# Designing a nanobody against ubiquitin-related modifier 1

The target was ubiquitin-related modifier 1 (Urm1), a small ubiquitin-like protein, here from a fungus.

Target sequence: MSKPVTVTLEFSGGLETVFNNIKSRKVTIPAPEDGKTLDMGYVVKYLADNLLKGNRDMFVLADKIRPGILVLINDADWELEGEEEYEPKDGDSLLFVSTLHGG

Starting nanobody: QVQLVESGGGLVQPGGSLRLSCAASGFPIGHNFMTWVRQAPGKGPEWIADIHRGRTYYRDDSTKGRFTISRDNAKNTLYLQMTSLKPEDTALYYCTAIVRLGPGSRRPESYRGPGTQVTVSS

The predicted pose of the binder on its target:
């Protein structure tokens, strides 16, 4: 069973406009109720379902992160960390940079 | 200095075609995240198509069937080919890029151009 995780979420490149204009916030993400792993795939879905306000298409395409969003985990491209399968740890910094407009 | 400059917009009748260009300078565009975005008066921005590492993605299947994103690395230029244009496509169209300047720990930044107006009207 996964445990809840507390992370710092950061948004830029216009993405903050669909997350209540908040550029940075500390969030505790609950463990999945179905016993699945709390990984970045779950985190992205959780953000889209629970924190996002407005046009869902600015963040996800069919429950996967929009291709035009760069994801950094502790300043490293999540490609280097396993992308959707990376399991966040308490204190992790998750930065989402969108190509919506200049920052 | 990063700069993006769009061109190719204009007034076109419904059913017409336009090719938009986005000339980039200050970085080579080969592998950057780049996007075409449009914004109609009184509405929020709407992404149209993304290109990243040679793969392309479209927000809407109907838009994909009419719009095609591409880039020419030798000309350092991003394109949006639009066909079967409709009045609801009327908007300011601009390109964006995520660019990480310089080596080291610099955070990526998002850049956009001033845009090119597309107006579809009889």
């Amino acid at each position: 069973m996964s445990k809840p995780v507390t992370v710092t979420l950061e948004f830029s490149g216009g993405l903050e406009t669909v997350f209540n204009n908040i550029k940075s916030r500390k969030v505790t993400i609950p463990a999945p109720e179905d016993g699945k792993t709390l990984d970045m795939g779950y985190v992205v879905k959780y953000l889209a379902d629970n924190l996002l306000k407005g046009n869902r298409d600015m963040f996800v395409l069919a429950d996967k992160i929009r291709p035009g969003i760069l994801v950094l985990i502790n300043d490293a491209d999540w490609e280097l960390e396993g992308e959707e399968e990376y399991e966040p740890k308490d204190g992790d910094s998750l930065l989402f940079v969108s190509t919506l407009h200049g920052g | 200095q990063v700069q993006l400059v769009e061109s190719g917009g204009g007034l076109v009748q419904p059913g017409g075609s336009l090719r938009l260009s986005c000339a980039a300078s200050g970085f080579p565009i080969g592998h950057n995240f780049m996007t075409w975005v449009r914004q109609a008066p009184g509405k929020g921005p709407e992404w149209i198509a993304d290109i990243h590492r040679g793969r392309t993605y479209y927000r809407d299947d109907s838009t994909k069937g009419r719009f095609t994103i591409s880039r020419d690395n030798a000309k350092n230029t991003l394109y949006l080919q639009m066909t079967s244009l409709k009045p609801e496509d009327t908007a300011l169209y601009y390109c964006t890029a995520i660019v990480r300047l310089g080596p080291g720990s610099r955070r990526p930044e998002s850049y956009r151009g001033p845009g090119t107006q597309v107006t579809v009207s009889s």

The site on the target comprised a loop from Ile65 to Ile69, a hydrophobic patch around Leu70 and Val97, an acidic stretch from Asp75 to Glu83, and the tail from Thr99 to Gly103. Numbering runs sequentially along each chain and follows no antibody scheme.

All structures were modeled, and every outcome is a prediction of binding, not a measurement. Each trial applied its swaps to the template, the best design up to that point.

## Trial 1: Tyr57Arg and Ser110Ile

Tyr57Arg in CDR2 and Ser110Ile in CDR3 had a strongly positive predicted effect. Tyr57 had rested on target Pro67, whereas arginine hydrogen-bonded to the backbone of target Ile69. Ser110 had engaged the target's tail from His101 to Gly103, while isoleucine lay against target Thr99.

The nanobody shifted, bringing its Trp47 onto target Met58 and Pro67 and breaking the salt bridge between its Asp50 and target Arg66. This trial could not divide the credit, and both swaps entered the template.

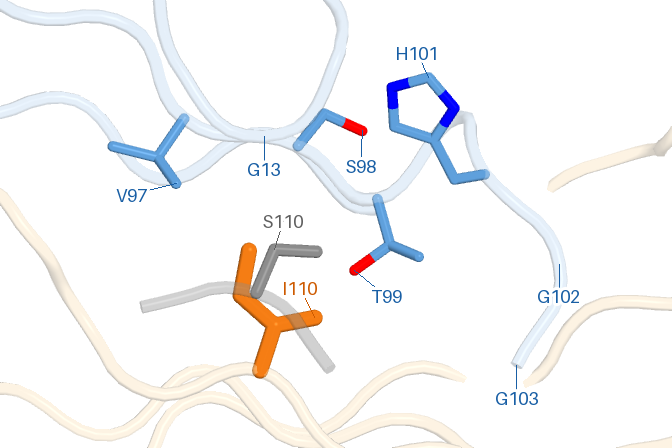
Ser110Ile, with the old side chain gray, the new one orange, and target residues including Thr99 and His101 blue. In every panel, a dashed line is a polar contact in that particular model; only those that persist from model to model count as bonds in the text.

## Trial 2: Phe33Leu and Tyr58Leu

For Phe33Leu in CDR1 with Tyr58Leu in CDR2, the predicted effect was strongly negative. Phe33 had covered target Gly68, Ile69 and Leu70, but leucine reached only Leu70. Binder position 58 lost a marginal contact with target Pro67. Poorer coverage of the loop was a plausible cause, though neither swap was tested alone.

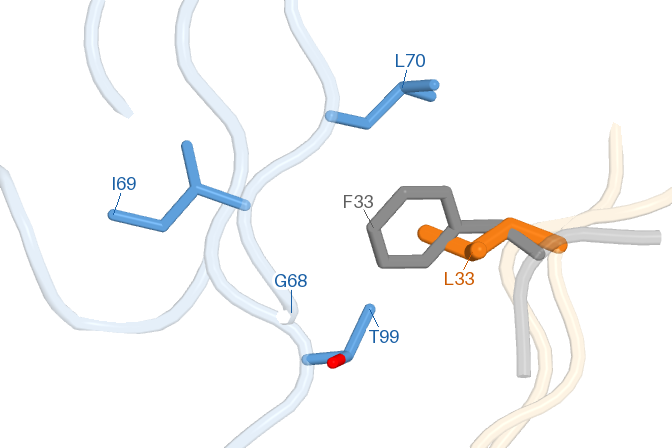
Phe33Leu beside target Gly68, Ile69, Leu70 and Thr99.

## Trial 3: Phe33Met and Gly104Arg

Pairing Phe33Met with Gly104Arg in CDR3 gave a positive predicted effect. Methionine, long and flexible, preserved the packing on target Gly68, Ile69 and Leu70. Gly104 had grazed target Asp75, and arginine found no lasting partner. Binder His52 settled on target Leu70 and moved its hydrogen bond from target Glu79 to Asp77. The contacts did not single out either swap, and both were carried forward.

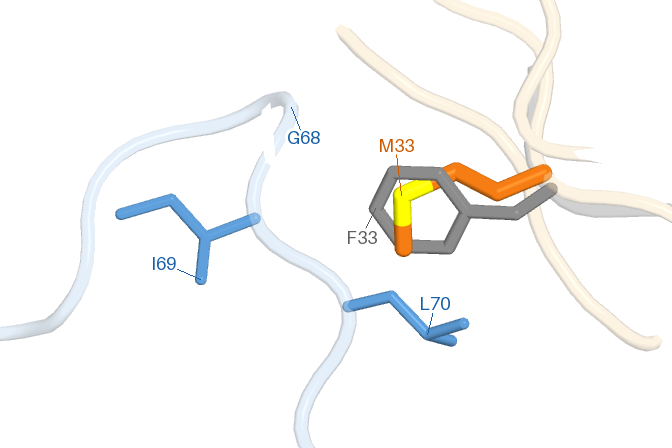
Phe33Met against target Gly68, Ile69 and Leu70.

## Trial 4: Arg57Tyr

The predicted effect of Arg57Tyr alone was strongly negative. Tyrosine kept the contact with target Pro67 but lost the hydrogen bond to the Ile69 backbone. The nanobody moved, and its Trp47 left target Met58 and Pro67. This reversal isolated the value of Arg57, whose long reach to a backbone oxygen probably helped set the orientation.

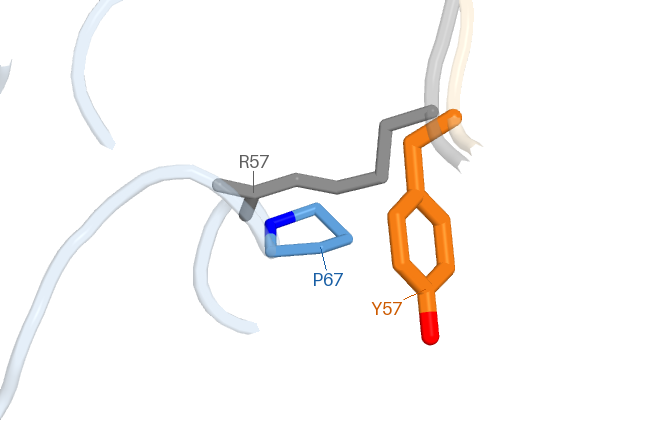
Arg57Tyr near target Pro67, with the old binder superimposed on the new pose.

## Trial 5: Asp50Ser

Asp50Ser in CDR2 produced a large negative predicted effect. Aspartate had sat against target Pro67 and hydrogen-bonded to the Gly68 backbone. Serine only brushed target Asp77 in a shifted complex, where binder Met33 also lost target Gly68 and Ile69. A carboxylate is a good acceptor for a backbone amide, and serine was probably too short to substitute.

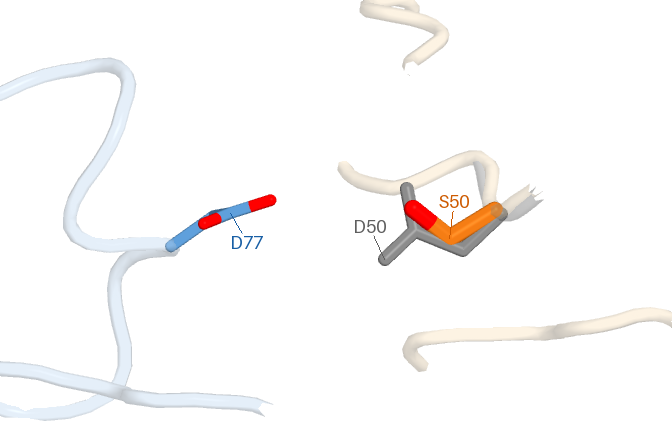
Asp50Ser and target Asp77, with the old binder overlaid on the new pose.

## Trial 6: Met33Ile

With Met33Ile, the predicted effect was strongly negative. Methionine had spanned target Gly68 to Leu70, but the variant could not be placed reliably, so its contacts were unknown. Isoleucine branches near the backbone and may have lacked the reach of methionine or phenylalanine.

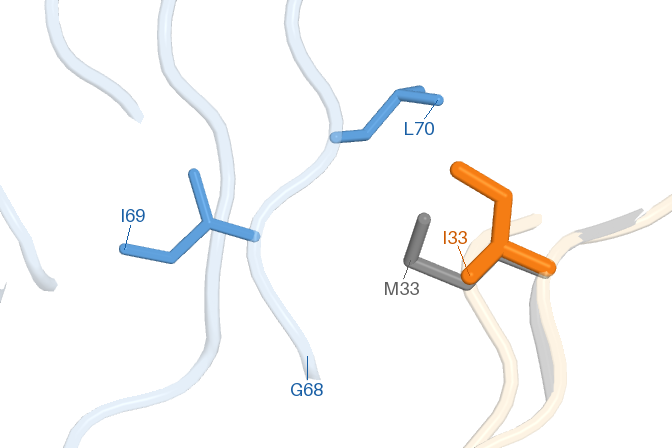
Met33Ile, laid onto the earlier design's pose, beside target Gly68, Ile69 and Leu70.

## Trial 7: Met33Ser and Ile98Asn

Together, Met33Ser and the CDR3 swap Ile98Asn had a strongly negative predicted effect. Met33 and Ile98 had both lain on target Leu70, with Ile98 also covering target Val97. No dependable binding geometry emerged. Small polar side chains presumably suited this greasy patch poorly, although their separate effects were unknown.

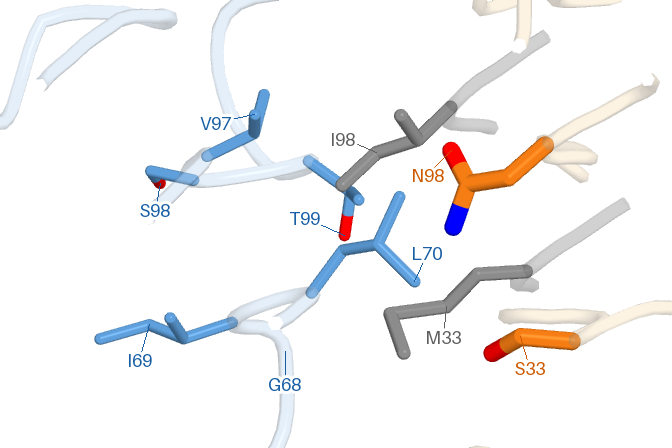
Met33Ser and Ile98Asn with target Gly68 to Leu70 and Val97 to Thr99.

## Trial 8: Asp50Phe and Arg106Tyr

Asp50Phe, combined with Arg106Tyr in CDR3, was strongly negative in its predicted effect. In the template, Asp50 bonded to the target's Gly68 backbone, while Arg106 formed salt bridges with target Glu10 and Asp75 and a hydrogen bond with Ser93. The variant's placement was uncertain. Phenylalanine cannot replace that backbone bond, nor tyrosine those salt bridges, so either swap could have been responsible.

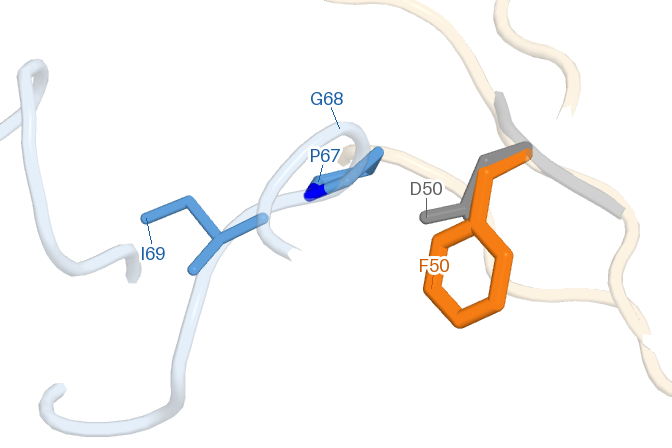
Asp50Phe, placed on the earlier design's pose, near target Pro67, Gly68 and Ile69.

## Trial 9: Pro108Val

Pro108Val in CDR3 had a positive predicted effect. Proline had packed against target Val97, yet valine only skimmed Leu70 and Val97, so its own contacts did not explain the gain. Nearby, binder Arg100 reached target Leu70 and binder Arg104 reached target Ala76. Removing the proline ring may have let CDR3 settle differently. Val108 joined the template.

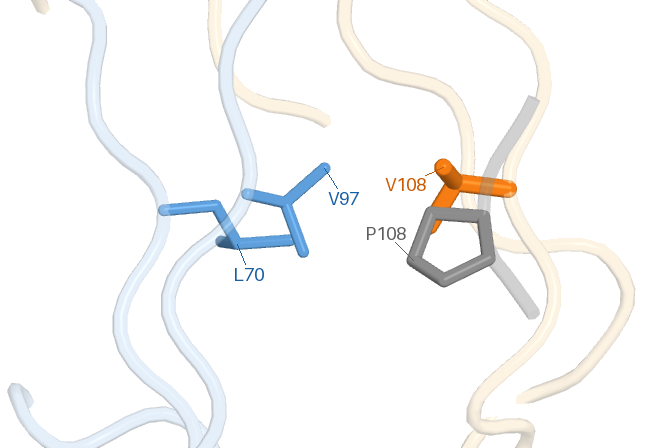
Pro108Val next to target Leu70 and Val97.

## Trial 10: Arg57Tyr and Arg104Gly

The reversions Arg57Tyr and Arg104Gly gave a large negative predicted effect. Tyrosine traded contacts with target Ile65 and the Ile69 backbone for packing on Pro67. Glycine gave up the hold that Arg104 now had on target Asn74 to Ala76, leaving a faint touch on Asp75. Given trial 4, the swap at 57 may have sufficed to cause the decline.

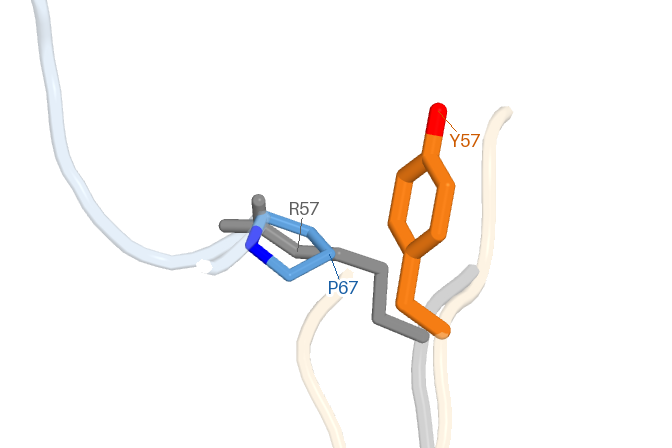
Arg57Tyr by target Pro67, with the old binder laid onto the new pose.

## Trial 11: Asp50Glu and Val108Leu

The predicted effect of Asp50Glu with Val108Leu was strongly negative. Glutamate retained the contacts with target Pro67 and Gly68, and leucine sat more firmly on target Val97, so the direct contacts offered no explanation. However, binder His52 lost packing on target Asp77 and Glu79, and binder Arg53 switched its salt bridge from Asp77 to Glu79. Either longer side chain might have disturbed the wider fit.

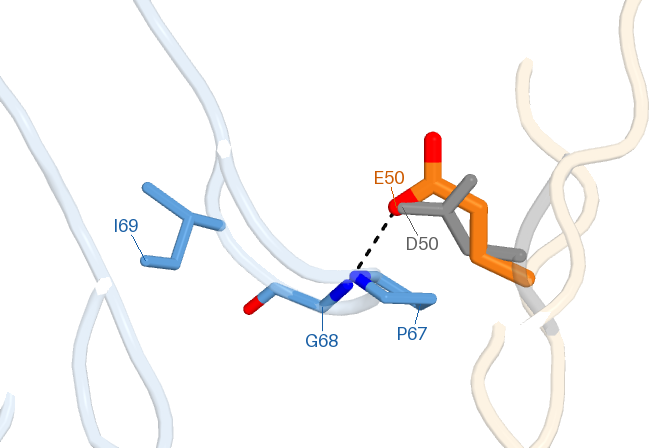
Asp50Glu alongside target Pro67, Gly68 and Ile69.

## Trial 12: Arg104Ser and Arg107Glu

Arg104Ser and Arg107Glu, both in CDR3, had a roughly neutral predicted effect. Serine lost the backbone bond to target Asn74 and most of the packing on Asp75 and Ala76. Binder position 107 had no stable partner with either charge. The Arg104 contacts therefore seemed dispensable, unless the swaps offset each other. The template was unchanged.

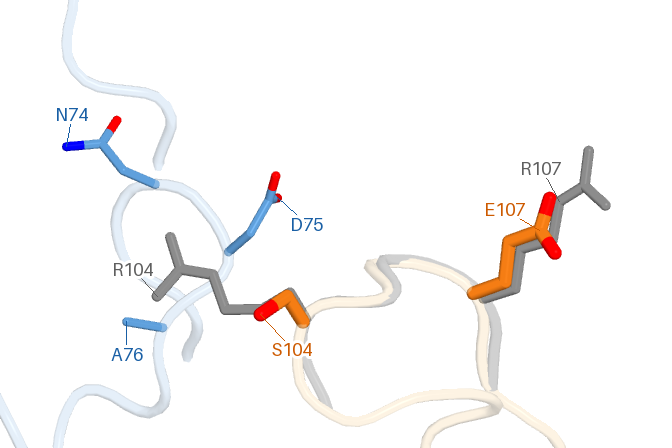
Arg104Ser and Arg107Glu with target Asn74, Asp75 and Ala76.

## Trial 13: Ile98Trp and Arg104Leu

For Ile98Trp plus Arg104Leu, the predicted effect was strongly negative. Tryptophan kept target Leu70 and Val97 and added Ser98 and Thr99, while leucine, like serine before it, only grazed target Asp75. Binder His52 and Arg100 both lost target Leu70. Since removing Arg104 had been tolerated, crowding by tryptophan was the likelier cause.

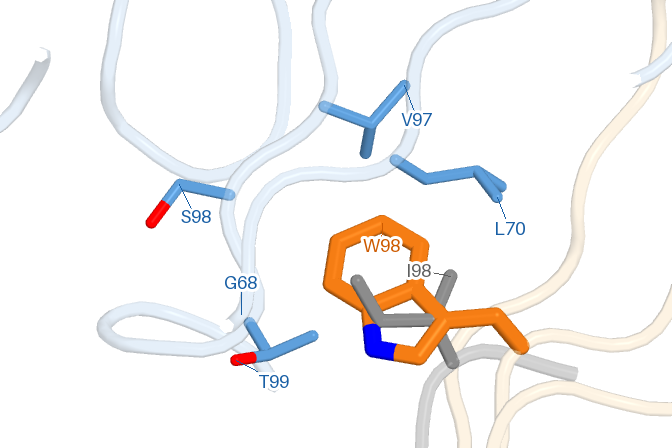
Ile98Trp among target Gly68, Leu70 and Val97 to Thr99.

## Trial 14: His52Tyr and Val108Phe

His52Tyr in CDR2 and Val108Phe came out about neutral in predicted effect. Tyrosine reproduced histidine's packing on target Leu70, Asp77 and Glu79 and its hydrogen bond to Asp77. Phenylalanine spread over target Leu70, Leu72, Leu95 and Val97, but binder Arg53, Arg55 and Arg57 each lost some packing, perhaps cancelling any gain. Neither swap was kept.

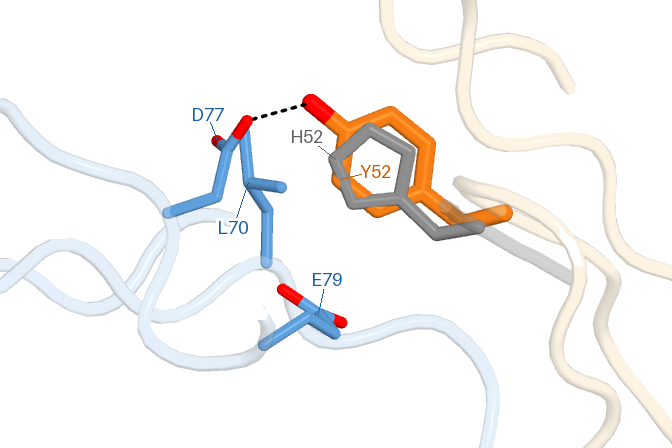
His52Tyr facing target Leu70, Asp77 and Glu79.

## Trial 15: Arg57Tyr

Arg57Tyr, now alone on the Val108 template, again had a strongly negative predicted effect. Tyrosine lay on target Pro67, giving up Ile65 and the Ile69 backbone bond. As in the other reversions, binder Thr35 left target Gly68 and binder Trp47 left target Met58, suggesting that Arg57 supported packing well beyond its own.

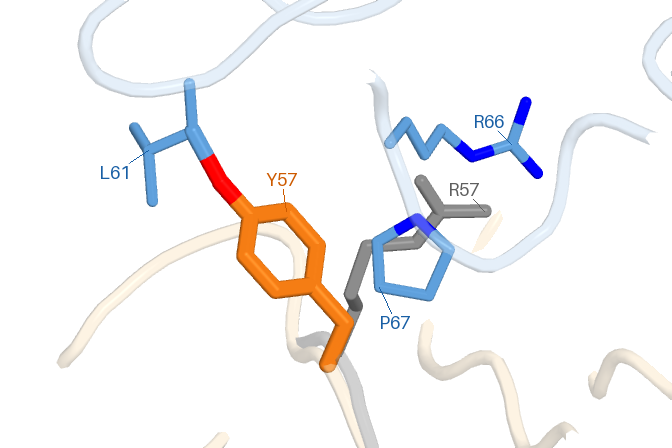
Arg57Tyr near target Leu61, Arg66 and Pro67, with the old binder superimposed on the new pose.

## Trial 16: Arg53Ala and Ile110His

Arg53Ala in CDR2 with Ile110His gave a negative predicted effect. Arg53 had formed a salt bridge with target Asp77 and lain along Glu79 and Leu80, whereas alanine scarcely reached Glu79. Histidine stayed on target Thr99 and added a hydrogen bond to it. Lost charge pairing was a reasonable explanation, though it was not isolated.

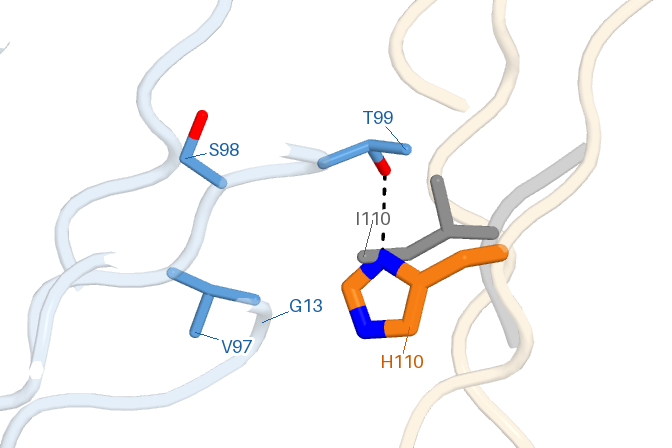
Ile110His beside target Gly13, Val97, Ser98 and Thr99.

## The design with Phe33Met, Tyr57Arg, Gly104Arg, Pro108Val and Ser110Ile

The best design overall was the template from trial 9. It was predicted to bind far better than the starting nanobody, and its interface was modeled with confidence.

Final sequence: QVQLVESGGGLVQPGGSLRLSCAASGFPIGHNMMTWVRQAPGKGPEWIADIHRGRTRYRDDSTKGRFTISRDNAKNTLYLQMTSLKPEDTALYYCTAIVRLGPRSRRVEIYRGPGTQVTVSS

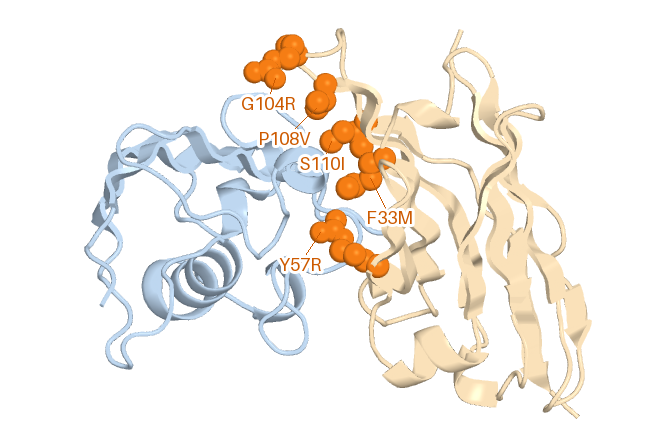
The final complex, with the target pale blue, the binder pale orange, and side chains that differ from the start as orange spheres.

## What the target wants from a binder

At the target's Ile65 to Ile69 loop, the predictions favored side chains that bond to the backbone: binder Arg57 and Asp50, each supported by swaps made alone. Framework Trp47 packed alongside them but was never varied.

Around target Leu70 and Val97, they favored hydrophobic residues of suitable shape, with a far-reaching one such as methionine at binder position 33 and isoleucine at 98. Valine was preferred to proline at 108. Binder Ile110 covered target Thr99, though its own contribution was never isolated.

The target's acidic residues were met by binder Arg53, Arg55, Arg100 and Arg106. Paired swaps hinted that Arg53 and Arg106 were worth keeping, while positions 104 and 107 appeared tolerant.

The predictions argued against tyrosine at binder position 57, serine at 50 and isoleucine at 33. Less certainly, they disfavored leucine or serine at 33, larger residues at 50, and asparagine or tryptophan at 98. Extra contact from a bulkier side chain did not by itself ensure better predicted binding.